Scientist: The target is haloacid dehalogenase from Actinomycetota: MEDLALVATDFDGTLLGRNREVSKRTQAVLARLKEFGLDFVVVTGRPPRYCNSIPMQTGIPTSLICANGAMAYEPLTGTSTQFATLDLSDAQNLLTEIRQAHPNAGFCVEMGDDFVAERRWLELASRPLESDISDVIPLLNESVHKLLVNIPDLSADETLDVIEPVLNGRANIMHAGLNFVELMPPGVDKAFGLKKLCDEREIGPEQVMAFGDMPNDDAMLEAVGWGVAVANAHPQTLETADEITASNLDDGVAKVLEQILGG

The starting nanobody, numbered sequentially along its chain, is: QVQLQESGGGLVQAGGSLRLSCAASRSIDNIYNMNWYRQPPGMQRELVATIDEIGIIAYADSVKGRFTISRDRARNTVYLQMNSLKPEDTGVYYCNAVYTYGGYYLGRQYWGQGTQVTVSS

Co-folded model of the target and the binder:
């Protein structure tokens, strides 16, 4: 890792530690990255509207990659850029086919920096938000970039297994350990989003270290020169990473960075 | 639907103070965060101050020490106290809130209509 230029990290479950905070220890080592000429970026599944807390916690108000790589967010202006969307017809057909195979499935969709959720999806997710919407399929528009699918009594891993065969190249499937899967545009994942930022800065993937914890991080961890999983990571993510560090609750990201910067 | 109503803008001389209010039509106990943005004449909108649900606050460097964000949960109102105003603080100030409804990051974002602040030299 002689030419390290950029540190990328997932936030929830990775950089975020006890009490839903980035620890003082972690903040201290992040502040040192600039002294060593290292860029820093958070790459998250969060939509732009949930990203303002990230620079508050990290102390680094740079642009970040959000929506599993489909968007970028600029905290200083509160603006976002959309890199990719699902083909509208494909998204409608996918949801139709999923409902035919799994009549009790619930759907939520992300379009731009907003969402539309079925009453069924909210009930399965045990959320108190009211919805009059029984079917999101006719409500999709051309800004759709994420489909959220839950199926009663299935884990995220089980849901992925039953949905993946339906995709036929029309979406990329992943999850972050919640009780639903996320369908992204074909070829879109955190690696895709990170590559867009790296290309702009003339940084090659071998110059990047990345941290993650869940299957939606796996593509990013594989693509970079040094992929690191926190100890609390999903088994698939642990197998994918080049290195395993301590859990997020034990400052796993900070421990690795301290060793690199002069520990 | 949530409605956000800004008030308290106006014309003020440099060195003066203003207090902006953002009144919400729904309880601010359900916010993920609440933000003040401003748009200077002919320029891009910029973040000024933010406060999250547990009271962690951040400010833009240009306003630190001069501006204070606070909230009144009983009145469903967020404030921006602006002291030692400078001509470069001139712009339209917007209130923005993200209301959360549990996990999965499924919050709804709302914007106010904006209130004009003009600081004369």
């Amino acid at each position: 890792m002689e030419d390290l230029a950029l540190v990328a990290t997932d936030f929830d479950g990775t950089l975020l530690g006890r009490n839903r905070e980035v620890s003082k220890r972690t903040q201290a080592v992040l502040a040192r990255l600039k002294e060593f000429g290292l860029d820093f970026v958070v790459v998250t599944g969060r939509p732009p509207r949930y990203c303002n807390s990230i620079p508050m916690q990290t102390g680094i108000p740079t642009s970040l990659i959000c929506a599993n790589g489909a968007m970028a967010y600029e905290p200083l202006t509160g603006t976002s850029t959309q890199f990719a969307t699902l083909d509208l017809s494909d998204a409608q057909n996918l949801l139709t086919e999923i409902r035919q195979a799994h009549p009790n499935a619930g759907f939520c969709v992300e379009m731009g920096d907003d969402f539309v959720a079925e009453r069924r999806w909210l009930e399965l997710a045990s959320r108190p938000l009211e919805s009059d919407i029984s079917d999101v399929i006719p409500l999709l528009n051309e800004s759709v970039h994420k489909l959220l699918v839950n199926i009663p009594d299935l884990s995220a891993d089980e849901t992925l297994d039953v949905i993946e065969p339906v995709l036929n190249g029309r979406a990329n499937i992943m999850h972050a350990g919640l009780n639903f899967v996320e369908l992204m545009p074909p070829g879109v994942d955190k690696a895709f989003g990170l590559k867009k930022l790296c290309d702009e800065r003339e940084i090659g993937p071998e110059q990047v270290m990345a941290f993650g914890d869940m299957p939606n991080d796996d593509a990013m961890l594989e693509a970079v020169g040094w992929g690191v999983a926190v100890a609390n990571a999903h088994p698939q993510t642990l197998e994918t990473a080049d290195e395993i560090t301590a859990s997020n609750l034990d400052d796993g990201v900070a421990k690795v960075l301290e060793q690199i910067l002069g520990g | 639907q949530v409605q956000l109503q800004e008030s308290g803008g106006g014309l003020v001389q440099a060195g003066g103070s203003l207090r902006l209010s953002c009144a919400a039509s729904r309880s601010i106990d359900n916010i993920y965060n609440m933000n003040w943005y401003r748009q200077p004449p002919g320029m891009q909108r910029e973040l000024v101050a933010t406060i999250d649900e547990i009271g962690i606050i951040a400010y833009a460097d240009s306003v630190k020490g001069r501006f204070t964000i606070s909230r009144d949960r009983a009145r469903n109102t967020v404030y921006l106290q602006m002291n030692s105003l400078k001509p470069e603080d001139t712009g339209v100030y917007y209130c923005n809130a993200v209301y959360t409804y549990g996990g999965y990051y499924l919050g709804r974002q709302y914007w106010g209509q904006g209130t004009q602040v003009t600081v004369s030299s």

Colleague: Every structure and binding outcome here comes from computational prediction, not measurement.

Scientist: What happens with Y32F and Y104P in the binder?

Colleague: In CDR1, Y32 hydrogen-bonds to the target's R46, S53 and Y50 backbone. In CDR3, Y104 rests against target L178 and F180. The design is a better predicted binder and becomes the incumbent, the base for further replacements. F32 still meets Y50, P104 keeps both hydrophobic partners, and binder N30 and Y101 gain hydrogen bonds to target R127. Both hydroxyls seem dispensable, though neither replacement can be credited alone.

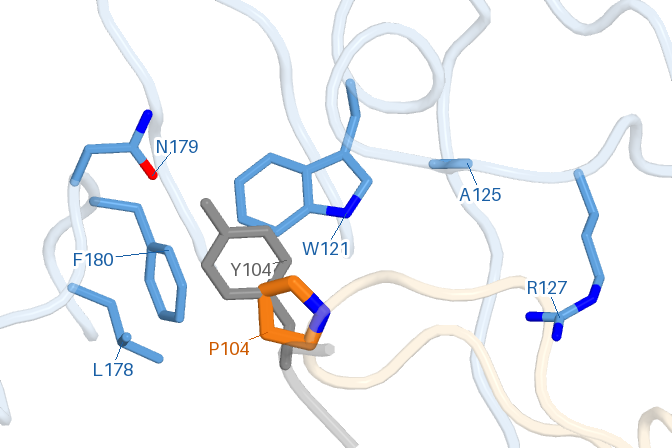
Y104P near target L178 and F180, with the old side chain gray, the new one orange and target residues blue. In every panel, a dashed line is a polar contact in that particular model; the description keeps to bonds found in a majority of the models.

Scientist: What about I57P with Y105L?

Colleague: I57 in CDR2 grazes target M56, while Y105 lies against target P47 and F180 and bonds to R49 through its backbone. The pair is predicted to be harmful. P57 stays peripheral and L105 meets target L148 and F180, but framework R45 loses its hydrogen bonds to target T77 and G78. Either a stiffened backbone or the missing ring could be responsible.

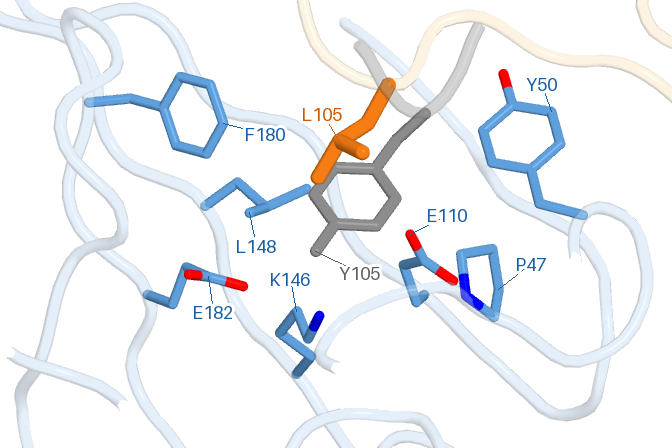
Y105L among target P47, Y50, L148 and F180.

Scientist: And Y101P with Y105S?

Colleague: Y101 touches target L129 and pairs its backbone with those of S126 and R127; Y105 has the contacts just described. This is a far poorer predicted binder, with no reliable placement on the target. Proline cannot donate a backbone hydrogen bond and serine offers little packing surface, so either may contribute.

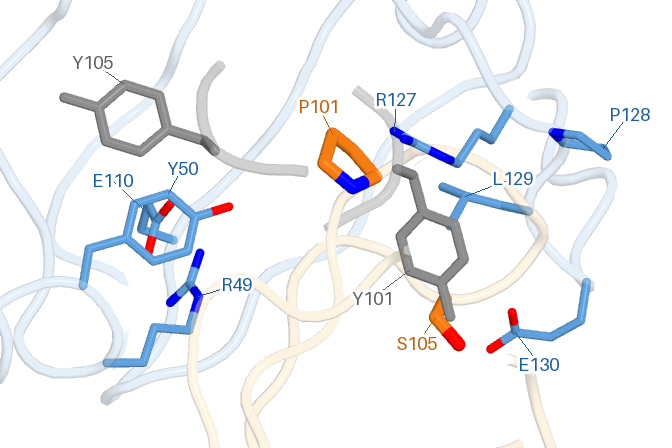
Y101P and Y105S laid onto the earlier pose, near target Y50, R127 and L129.

Scientist: How does L106I fare?

Colleague: L106 in CDR3 sits against the target's F115, W121 and A125. The replacement is predicted to be very harmful. I106 keeps both aromatic partners and adds a backbone bond to target Y50, but loses A125, while several CDR2 contacts disappear. Branching nearer the backbone may fit this hydrophobic patch badly.

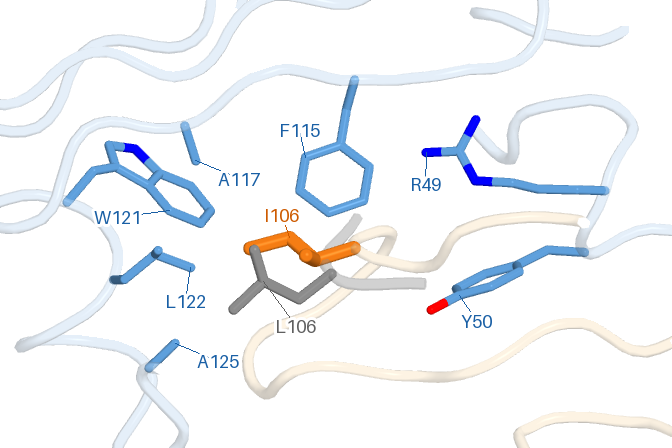
L106I beside target F115, W121 and A125.

Scientist: What does D52N do?

Colleague: D52 in CDR2 leans on S53 and M56 in a target helix. The design is a much poorer predicted binder. The asparagine only skims those residues, and binder L106 loses target A125. The carboxylate may help seat CDR2, though these contacts don't explain so large a drop.

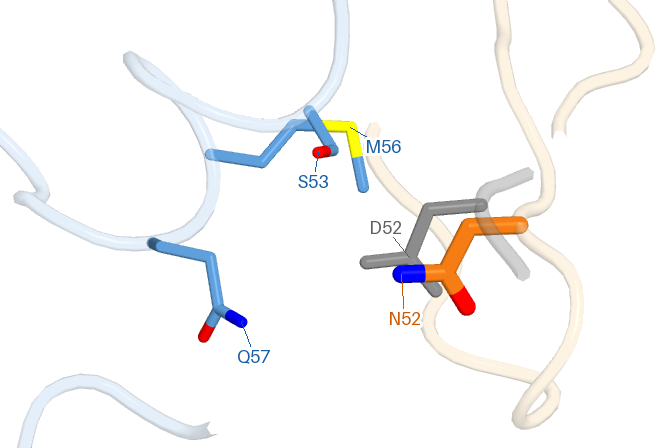
D52N beside target S53, M56 and Q57.

Scientist: What about Y101I?

Colleague: Y101 holds the target's S126 and R127 backbone and touches L129. Isoleucine here is predicted to be strongly harmful. It reaches target F115 and L129, but the backbone pairing goes, as does binder N30's bond to R127. The added hydrophobic contact apparently cannot make up for that anchoring.

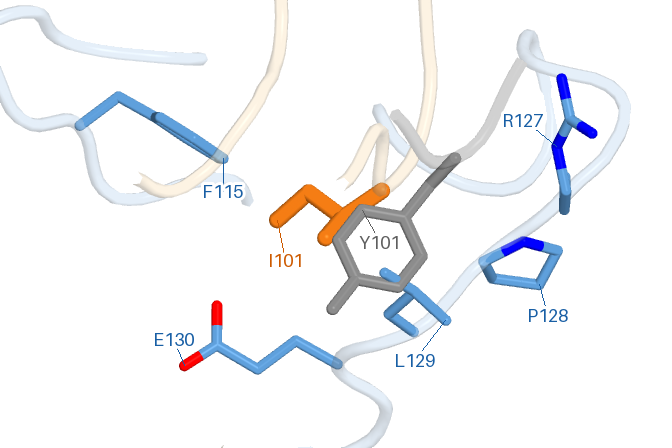
Y101I near target F115, R127 and L129.

Scientist: And I54V together with P104I?

Colleague: I54 in CDR2 contacts target E21, and P104 contacts target L178 and F180. Together they give a far poorer predicted binder. V54 merely brushes target N19, I104 meets D12 instead of the hydrophobic pair, and hydrogen bonds to R127 are lost. Proline may have been shaping CDR3, but the two effects can't be separated.

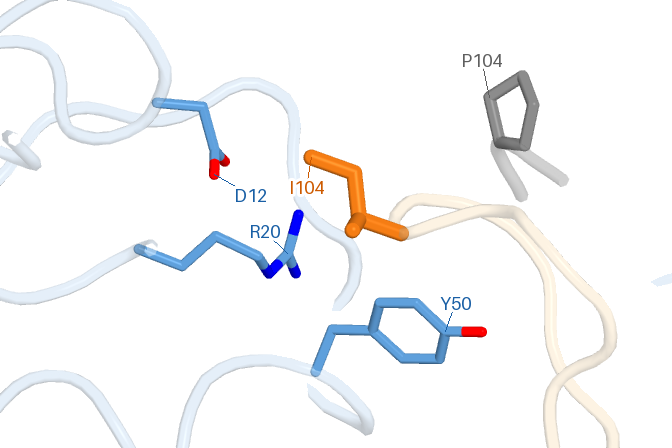
P104I near target D12, R20 and Y50, with the old binder laid onto the new pose.

Scientist: What comes of G103D?

Colleague: G103 in CDR3 has only a glancing contact with target Y50. The change is predicted to be very harmful, even though D103 forms a salt bridge with target R127 and a backbone bond to Y50. Binder N30 and Y101 lose their own bonds to R127, so the new bridge may displace a better arrangement.

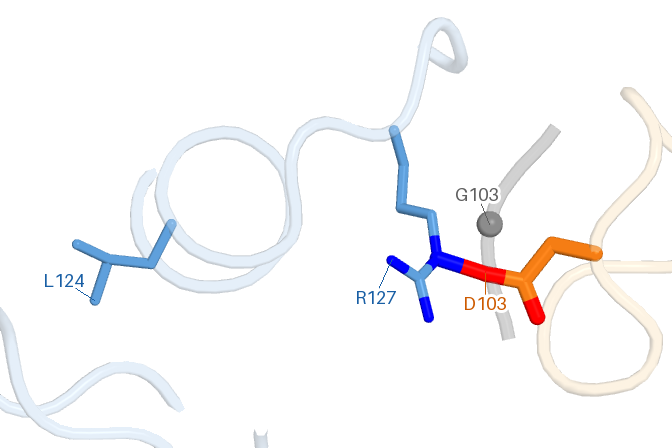
G103D beside target L124 and R127.

Scientist: How about N30T?

Colleague: N30 in CDR1 touches target R127 and hydrogen-bonds to it. Threonine makes a poorer predicted binder. It keeps the contact without the bond, perhaps because its polar group has a shorter reach.

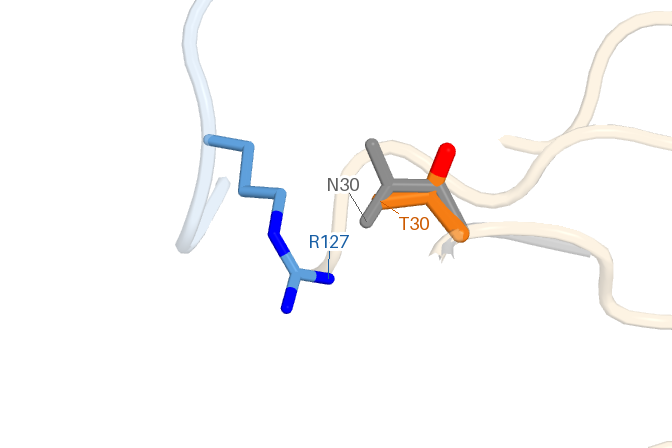
N30T beside target R127.

Scientist: What happens with Y101E?

Colleague: Again, the tyrosine engages target S126, R127 and L129. This replacement is predicted to be harmful. Those contacts vanish and E101 lies near target E130. Binder Y105 gains a bond to target D12, but lost anchoring and charge repulsion probably outweigh it.

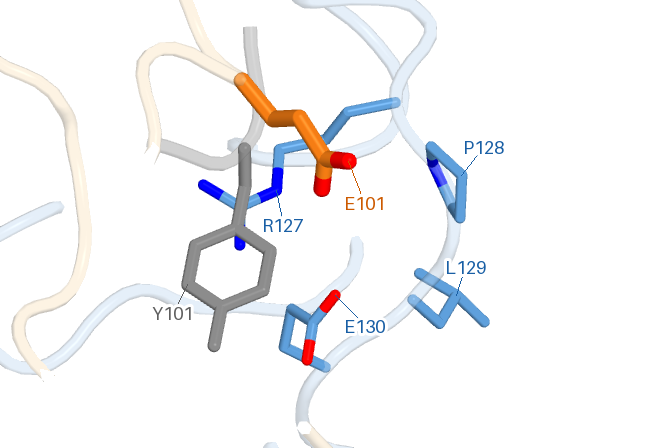
Y101E near target R127, L129 and E130.

Scientist: And Y101E with G102A?

Colleague: Y101 starts with those same contacts, and G102 hardly reaches target S126. This design is a better predicted binder, so both replacements enter the incumbent. The pose shifts: E101 rests on target L129, while A102 meets F115 and bonds to W121 through its backbone. Binder Y99 and Y105 gain bonds to target Y50 and D12, respectively, though N30 loses its bond to R127. Since Y101E alone is unfavorable, G102A makes the difference in this pairing, perhaps by providing another anchor.

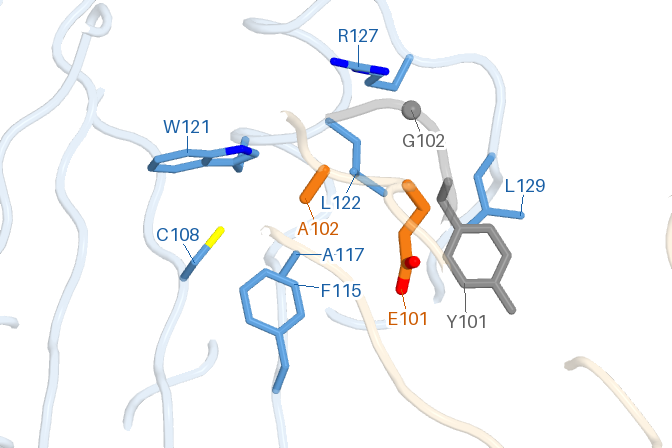
Y101E and G102A near target F115, W121 and L129.

Scientist: What does E53D do?

Colleague: E53 in CDR2 forms a salt bridge with target R20. Shortening it is predicted to be helpful, and D53 joins the incumbent. The bridge persists. A less flexible side chain may hold it at lower cost, but the contacts show no difference.

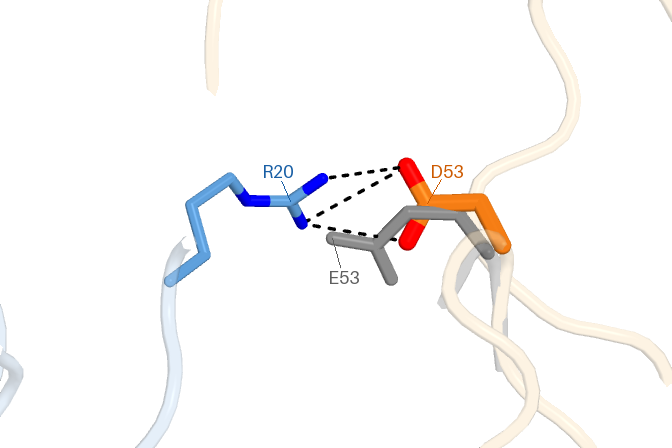
E53D beside target R20.

Scientist: What about Y59Q?

Colleague: Y59 in CDR2 just skims target L76. The replacement is predicted to be harmless but brings no real gain, so the incumbent keeps tyrosine. Q59 is equally marginal, which probably explains the tolerance, although binder R108 loses a bond to the target's F115 backbone.

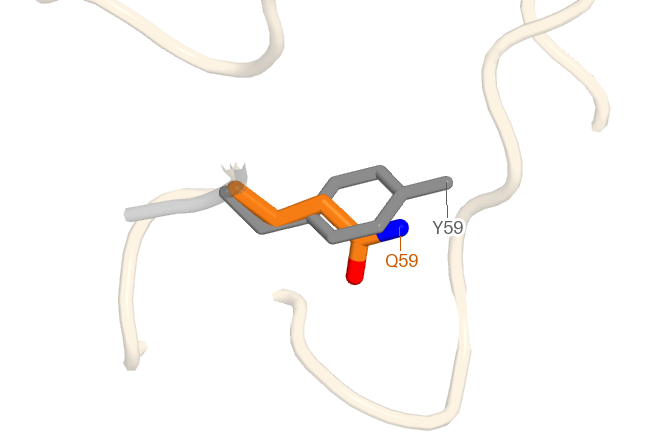
Y59Q, with no target residue close enough to be drawn.

Scientist: And F32Y with Y105K?

Colleague: F32 lies against target Y50. Y105 now nestles among target D12, R46 and Y50, hydrogen-bonding to the first two. The result is a far poorer predicted binder with no dependable pose. Lysine is the likelier cause, since it replaces a ring with positive charge near R46 and the starting design accommodates Y32, but neither change is isolated.

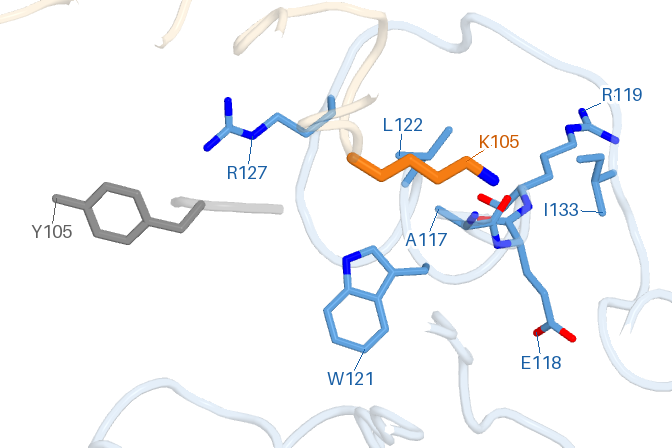
Y105K laid onto the earlier pose, with target E118, W121 and R127.

Scientist: How does G107S fare?

Colleague: The backbone of G107 in CDR3 hydrogen-bonds to target R49 and Y50. Serine is predicted to be very harmful, and no convincing complex emerges. This close approach may leave no room for a side chain.

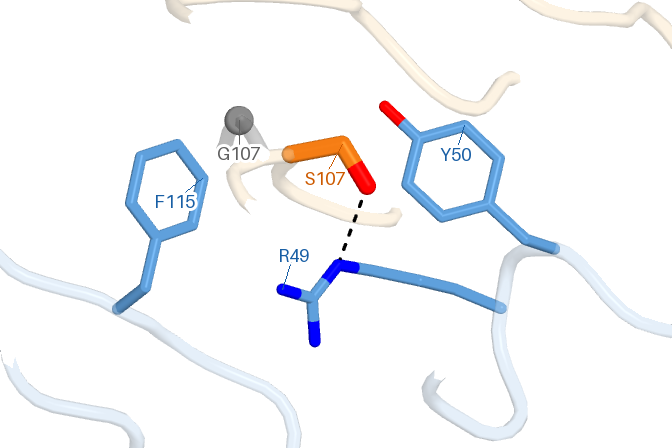
G107S near target R49, Y50 and F115.

Scientist: And G107R?

Colleague: It replaces the same glycine bonded to target R49 and Y50. This too is a much poorer predicted binder, lacking a trustworthy pose. As both small and large side chains fare badly, glycine's size or backbone freedom likely matters more than charge.

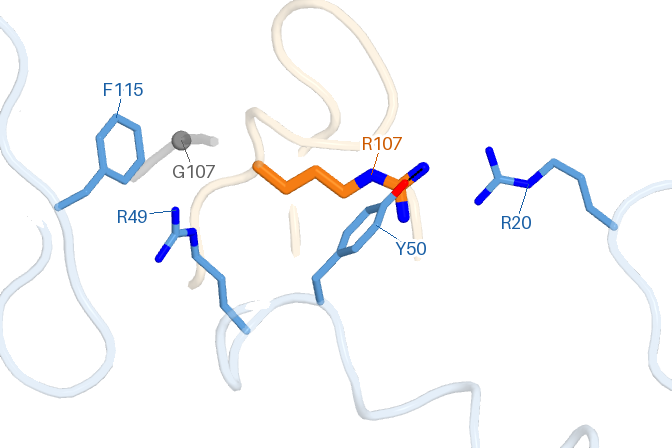
G107R near target R20, R49, Y50 and F115.

Scientist: Which design is best overall?

Colleague: The one carrying Y32F, E53D, Y101E, G102A and Y104P is a far better predicted binder than the start, with a confidently modelled interface: QVQLQESGGGLVQAGGSLRLSCAASRSIDNIFNMNWYRQPPGMQRELVATIDDIGIIAYADSVKGRFTISRDRARNTVYLQMNSLKPEDTGVYYCNAVYTEAGPYLGRQYWGQGTQVTVSS

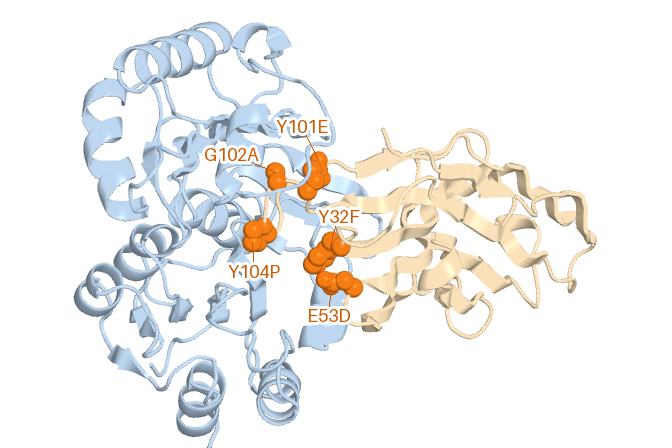
The final complex, with the target pale blue, the binder pale orange and side chains that differ from the start as orange spheres.

Scientist: So what does this target want from a binder?

Colleague: The predictions favor a CDR3 fitted closely around target R49 and Y50, with glycine at 107 and a tyrosine at 105 bonding to target D12 and R46. They favor alanine at 102 and leucine at 106 against target F115 and W121, with F32 and P104 supported only as a pair. In CDR2, they prefer aspartates at 52 and 53, facing target S53 and R20, while binder N35 and Y37 supply hydrogen bonds to target N52.

They argue against a side chain at 107, isoleucine at 106, and replacing Y101 without another anchor. Every design lacking Y105 also fares worse, though always alongside a second replacement. Even a new salt bridge can be a poor trade when existing hydrogen bonds are lost.